The starting design is a 73-residue minibinder that lays one strand alongside the N-terminal stretch of a bacterial acyltransferase, with a helix and a loop resting on the target nearby.

Target: MQIGRGTLLPKVEVTWPHQVSLGEECVLEPGIFFKFDGIHAPGPSIVVHDRVFLGAGCEFNVRRRVELGDDCLIASGCKFIDHDHGTARRDLPMRQQLEGAEAPILLGADVWLGVNVVVLKGVTIGPGAIVAAGAVVTKSVPEFEIWGGIPARKLGTRP

Starting binder: GEIVYKLKLPPQDPNDKDVKILIIGGKEIEVDPKKEYIVSEEGLKKVVDWLIKNDYRMIIEQKEAEPNDEILN

Predicted structure:
């Protein structure tokens, strides 16, 4: 587990510490779960860059990669989920369909996610974008745009 | 105060009841998933290597060392 200068670690849970990289001068609130859903893979796969705020109870549920750029403001309860279970077989329970799609989640610099935002596999959120509280982001968000809702859609653009 | 790490070390599989041995600071420790351990930064590196080999996870918090802490190196 890599922890940059000036980042203090509150009470958090980590399944695979080598998968986690935290940059410099980050502010983490308690109750964050860094969950990598694989073993013996080289790391890191959960990468938080510099001066990121992570609110209480955020969860990284990762099989491939989640990366947060500098100066992101991630409010409490946000979830990053970069994979699915397989669903193609109706004759097999989905918990036994292990070959789901995986695709990385990438946030650019200075992204603001409101409380309880869910970001799904393969989403890129461009620099300076804002996602409103409670949104479920299923598609990539261009830079400086403001998105919200379930599923999230464009609401506007920063001035 | 010196910066140390307070740890719990549960197995990845909550049904795993095997006793696992952590060798740290010249000691052999039977890891109890419910017990809190206090490690230095050097000790944390050894614990992380051990976790990976033994399929364990950690709950971790940074703290300042206290006079009566039993710090593992």
């Amino acid at each position: 587990m890599q922890i940059g200068r000036g980042t203090l670690l509150p009470k958090v849970e980590v399944t695979w510490p080598h998968q986690v990289s935290l940059g410099e001068e980050c502010v983490l609130e308690p109750g964050i779960f860094f969950k990598f859903d694989g073993i013996h893979a080289p790391g890191p796969s959960i990468v938080v860059h510099d001066r990121v705020f992570l609110g209480a109870g955020c969860e990284f549920n990762v099989r491939r990669r989640v990366e947060l750029g500098d100066d992101c403001l991630i409010a409490s309860g946000c979830k990053f989920i970069d994979h699915d279970h397989g669903t193609a077989r109706r004759d097999l329970p989905m918990r036994q369909q292990l070959e789901g799609a995986e695709a990385p989640i990438l946030l650019g610099a200075d992204v603001w996610l409101g409380v309880n935002v869910v970001v799904l596999k393969g989403v890129t959120i461009g620099p300076g974008a804002i996602v409103a509280a409670g949104a479920v982001v299923t598609k990539s968000v261009p830079e400086f745009e403001i998105w919200g809702g379930i599923p999230a859609r464009k609401l506007g653009t920063r001035p | 105060g010196e910066i140390v790490y307070k740890l719990k070390l549960p197995p990845q599989d909550p049904n795993d009841k095997d006793v696992k041995i952590l060798i740290i600071g010249g000691k052999e420790i039977e890891v109890d998933p419910k017990k809190e351990y206090i490690v230095s930064e050097e000790g944390l590196k050894k614990v992380v290597d051990w976790l990976i080999k033994n399929d364990y996870r950690m709950i971790i918090e940074q703290k300042e060392a206290e006079p009566n802490d039993e710090i593992l190196n």

Binder residues R57 to Q62 form the strand, with M58, I60 and Q62 making backbone hydrogen bonds to target V14, V12 and L9. The binder's helix sets V48 and L51 against target P17 and I52 against target H18, while its loop residue Q12 reaches target T15 and W16. All structures and outcomes here are computed, not measured. Each variant is compared with its parent, the best design so far.

According to the prediction, the I52N/E61I variant binds worse than the parent. It trades a hydrophobic contact with target H18 for a polar amide and removes the acid beside target P10 and K11. Either could matter, but the complex cannot be modelled reliably.

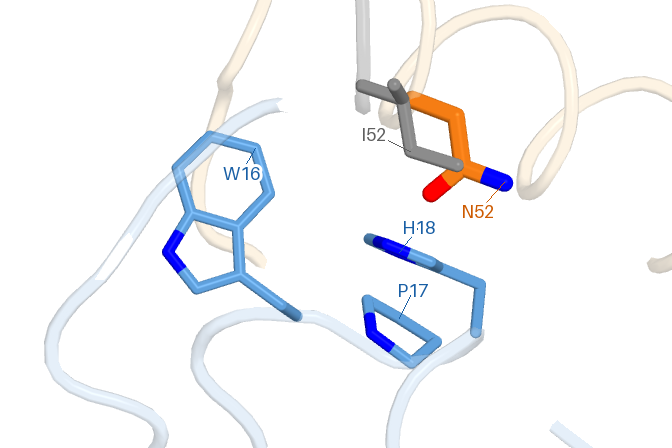
I52N on the parent's pose near target W16, P17 and H18, with the old side chain gray, the new one orange and target residues blue. These views use one predicted model apiece and draw its polar contacts as dashes; the text counts only contacts that most of the models share.

E36D with I52Y is a predicted gain for binding, and both replacements carry forward. Binder Y52 keeps the contact with target H18 and also reaches H40, while binder D55 now rests against target W16. Binder position 36 makes no lasting contact either way, so an aromatic ring spanning two histidines is the likelier cause, though it is not tested alone.

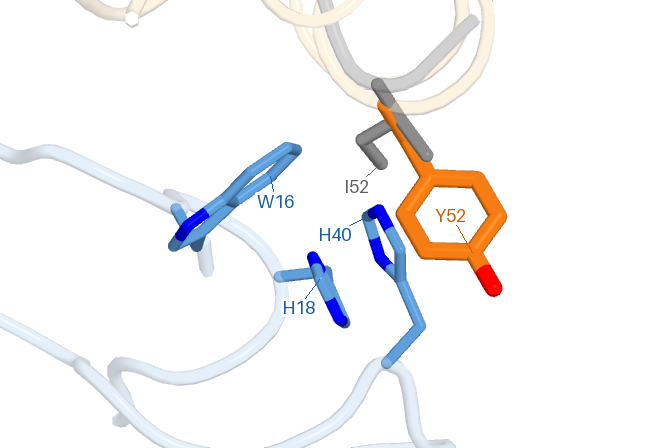
I52Y beside target W16, H18 and H40.

The computed outcome of Q12H with Y56F is a large loss of binding. In the parent, Q12 hydrogen-bonds to the backbone of target T15 and leans on T15 and W16, which binder Y56 only grazes. That points toward position 12, although the variant yields no trustworthy pose to check.

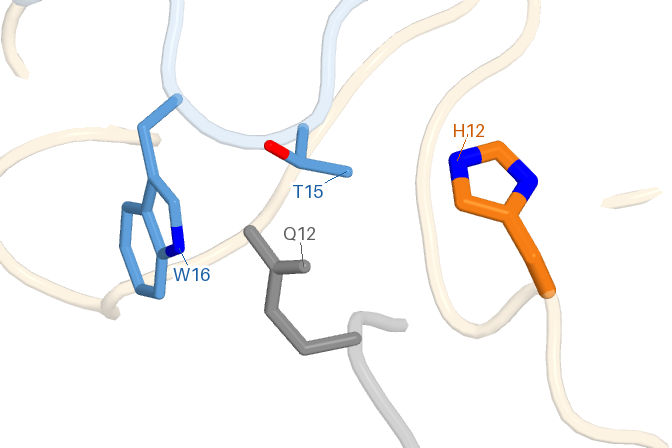
Q12H overlaid on the parent's pose, with target T15 and W16.

For Y5V, D55V and E61P together, the modelled consequence is a large loss in complex formation, with no convincing placement. The valines replace side chains near target I3, L9 and W16. Proline, which lacks a backbone NH, could distort the binder strand where it passes target P10 and K11.

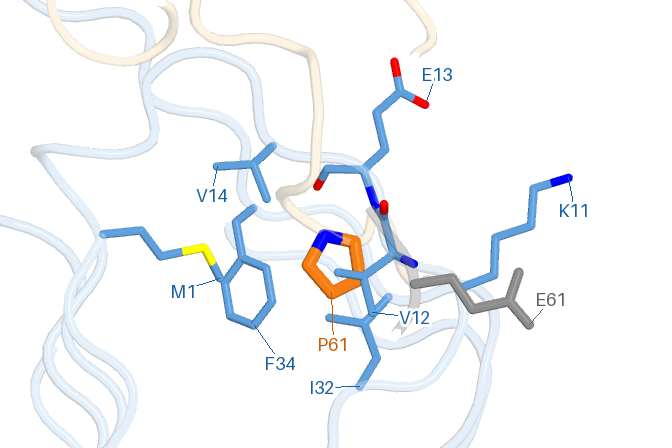
E61P on the parent's pose, with target M1, K11, V12, E13, V14, I32 and F34.

Should the binder carry I59V and Q62G, its affinity is expected to fall sharply, and its position becomes uncertain. Valine offers less surface to target K11 and E13. Glycine removes the side chain lying against target L8 and L9, and may loosen the backbone that bonds to L9.

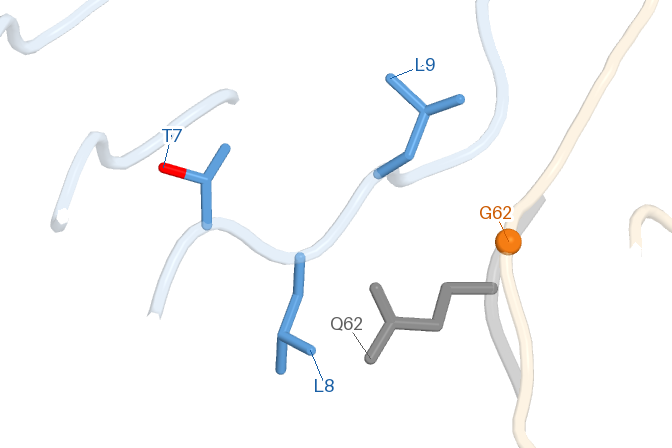
Q62G beside target T7, L8 and L9.

After L44E, V48L and E61K, the binder is predicted to bind much more loosely. With no dependable complex, the reasons are guesses: leucine may crowd target P17, lysine puts a positive charge beside target K11, and glutamate at binder position 44, which has no steady partner on the target, may upset the fold.

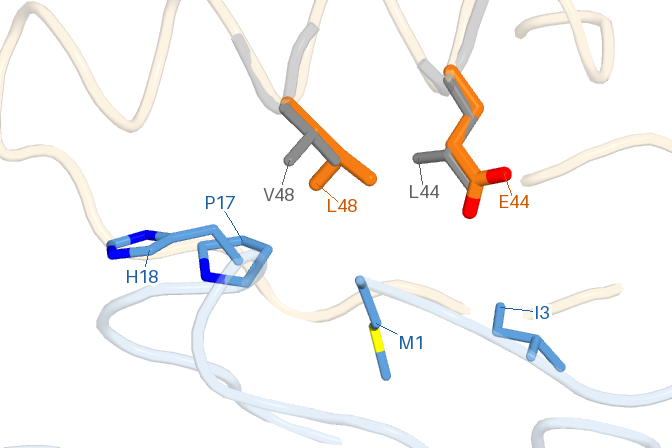
V48L and L44E on the parent's pose, with target M1, I3, P17 and H18.

The variant with Q12H alone binds far worse than the parent in the prediction, again without a settled pose. This replacement is therefore enough for a large loss without Y56F. Perhaps, in this parent, the loop cannot present a rigid ring to target T15 and W16 as it does the flexible glutamine.

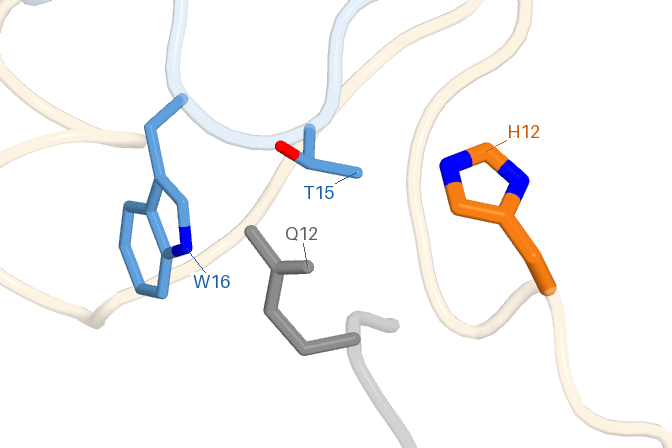
The single replacement Q12H on the parent's pose, near target T15 and W16.

Q12W, I59R and I60K together are a large predicted loss, leaving the binding mode unresolved. Tryptophan puts a bulky ring where glutamine bonds to target T15. The binder strand also swaps two isoleucines, which favor strand geometry, for long positive side chains, one near target K11 and one near hydrophobic L9. Any of these could contribute.

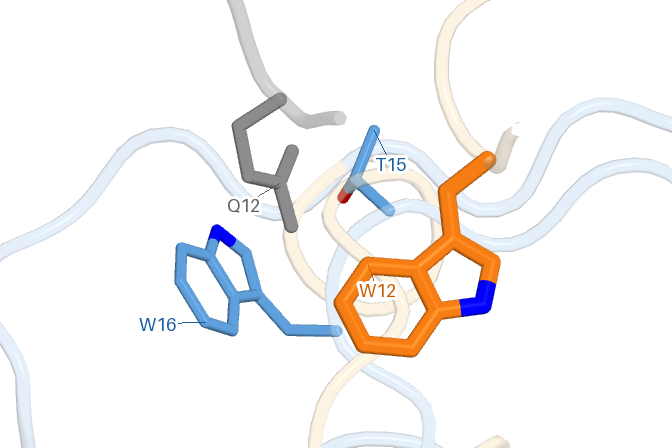
Q12W laid onto the parent's pose, with target T15 and W16.

The modelled outcome of P10I, Q12H and N15D in the binder is a large gain, and this becomes the parent. H12 makes the same hydrogen bond and contacts with target T15 and W16 as glutamine did. Binder V48, Y52 and M58 add contacts with target H18, W16 and M1 respectively, while binder Q62 loses target L8. Neither I10 nor D15 of the binder steadily touches the target, so one or both may shape the loop to accommodate histidine. A replacement that fails alone can work with different neighbors.

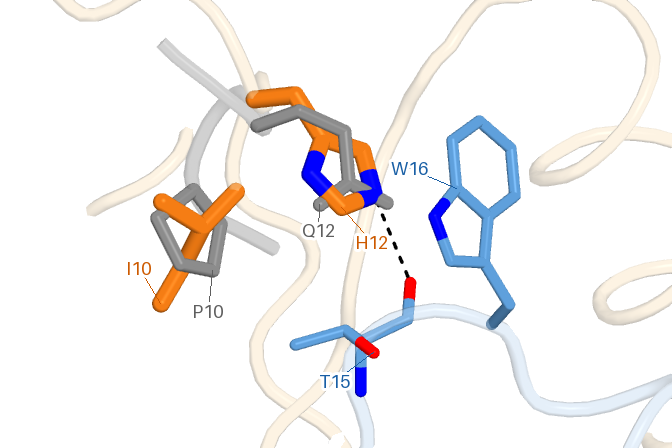
Binder replacements Q12H and P10I, with target T15 and W16.

For H12Q with D55A, the predicted consequence is weaker complex formation. Glutamine keeps the hydrogen bond to target T15 but no longer packs against it, and alanine only brushes target W16. Binder Y5, V48 and Y52 also lose target I3, H18 and H40 respectively. Thinner packing may explain the loss, but the two replacements cannot be separated.

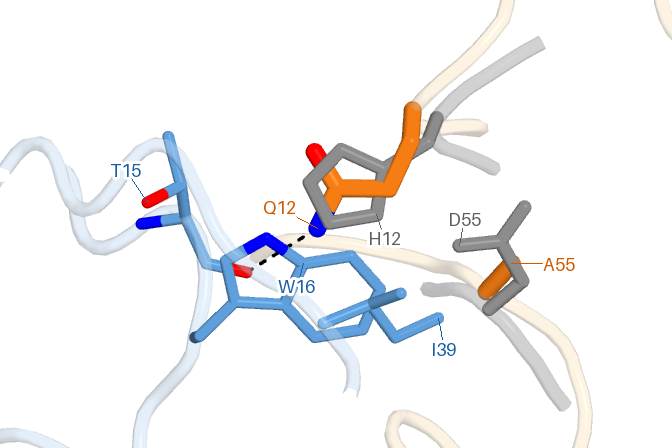
H12Q and D55A near target T15, W16 and I39.

Should the binder carry W50F, its computed affinity drops steeply. Neither ring has a stable contact with the target, and the only contact lost is between binder M58 and target M1, which hardly explains so large an effect. W50 may support the binder's own fold.

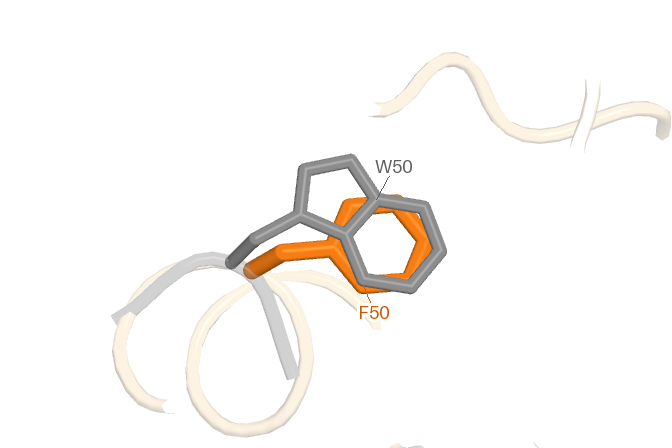
W50F in the binder, with no target residue close enough to be drawn.

After L51A, the binder is predicted to bind tighter, and the replacement is kept. Alanine still touches target P17. Binder Y5 gains target L9 and binder Y52 trades target W16 for A41, while binder M58 and I59 lose target M1 and E13. The smaller side chain may let the helix settle more comfortably against the proline.

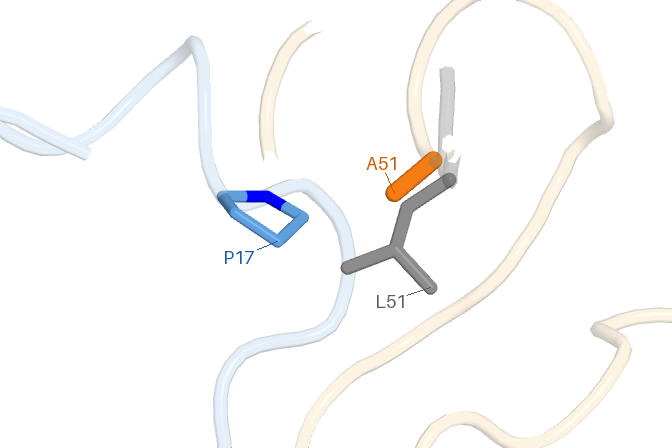
L51A beside target P17.

According to the prediction, the I60S/E61F/Q62K variant binds far worse than the parent and has no reliable pose. Serine gives up the hydrophobic side chain against target M1 and L9, while the other replacements alter the surface meeting target L9 to K11. Backbone pairing probably needs support from suitable side chains.

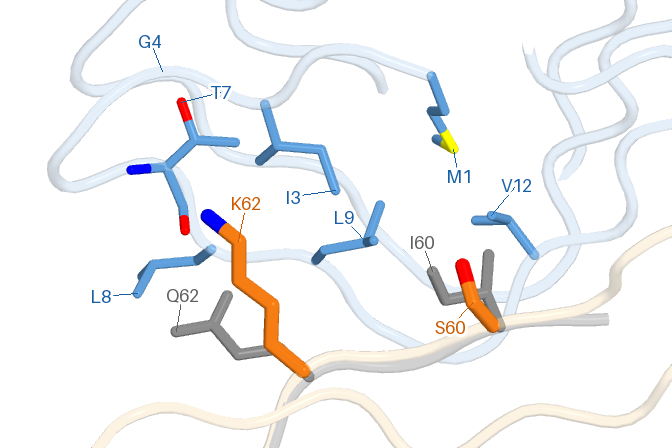
I60S and Q62K on the parent's pose, with target M1, I3, G4, T7, L8, L9 and V12.

D55I, R57L and I60E are a large computed loss for binding, with no credible complex. Leucine cannot keep the salt bridge to target E13, glutamate brings charge against target M1 and L9, and isoleucine changes the contact with target W16. Their shares are unknown, though all three variants with a polar or charged residue at binder position 60 fare badly.

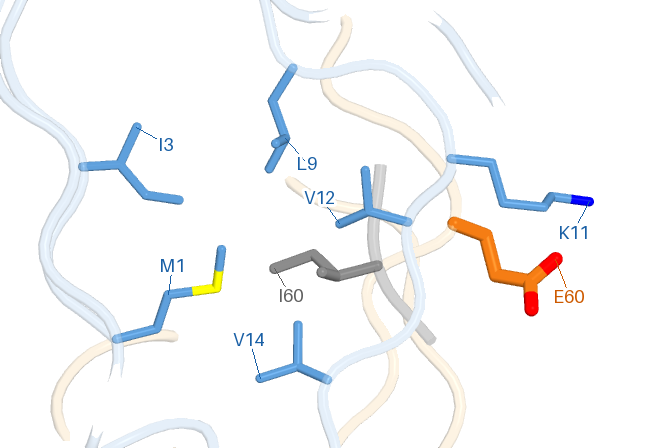
I60E on the parent's pose, among target M1, I3, L9, K11, V12 and V14.

The predicted outcome of Y5F is a loss of binding. Phenylalanine still lies against target I3 and L9, but binder Y52 loses target A41. Since only the hydroxyl is removed, it appears to matter, although the contacts do not show why.

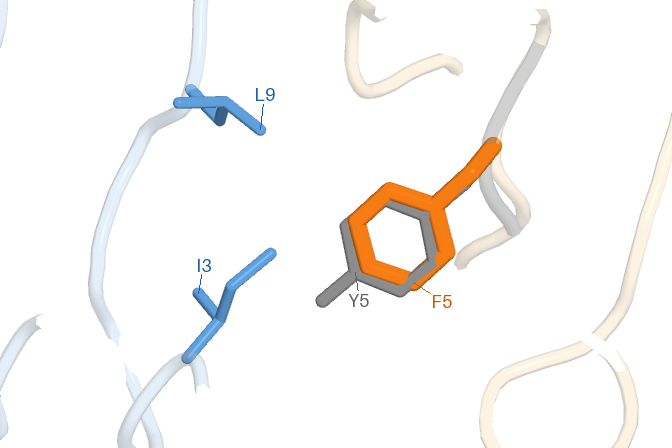
Y5F beside target I3 and L9.

For H12L, A51L and E61L, the modelled consequence is a large loss in complex formation, and the binder's placement is unclear. Leucine at binder position 12 has no side-chain hydrogen bond to offer target T15, A51L undoes an earlier gain at target P17, and E61L removes the acid near target K11. All three may contribute.

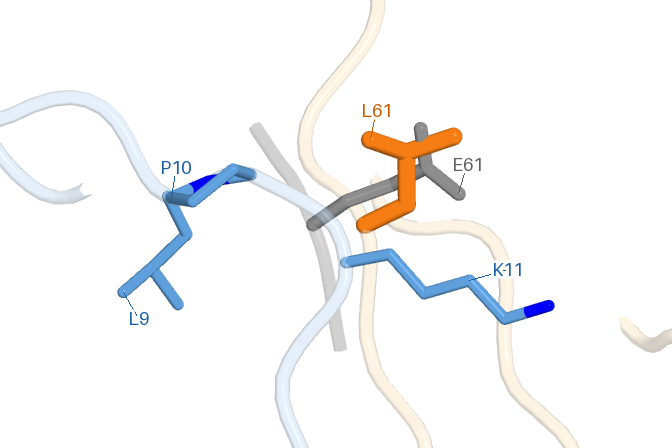
E61L beside target L9, P10 and K11.

The best design is therefore the one reached with L51A, carrying P10I, Q12H, N15D, E36D, L51A and I52Y. It is predicted to bind far better than the start, with a confidently modelled interface.

Final binder: GEIVYKLKLIPHDPDDKDVKILIIGGKEIEVDPKKDYIVSEEGLKKVVDWAYKNDYRMIIEQKEAEPNDEILN

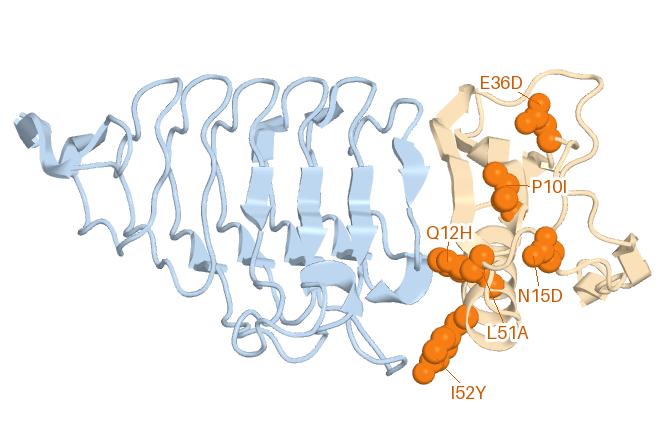
The whole final complex, with the target pale blue, the binder pale orange and side chains that differ from the start as orange spheres.

Against this target, the predictions favor a binder strand paired with the backbone of target L9, V12 and V14. Along it, they favor R57 for the salt bridge to target E13, hydrophobic residues at 58 to 60, E61 beside target K11 and Q62 against target L9. Proline, glycine, a polar residue at 60 and loss of the acid at 61 all look best avoided in this strand, though each appears only alongside other replacements.

On the binder helix, the favored arrangement is V48 and a small A51 against target P17, with aromatic Y52 reaching target H18, H40 and A41. Binder position 12 should hydrogen-bond to target T15 and, with binder D55, cover target W16. Histidine is favored there in the company of binder I10 and D15, and glutamine without them. Finally, the predictions favor keeping binder Y5 against target I3 and L9, and binder W50 even though it makes no steady target contact. Phenylalanine is a poor substitute for either.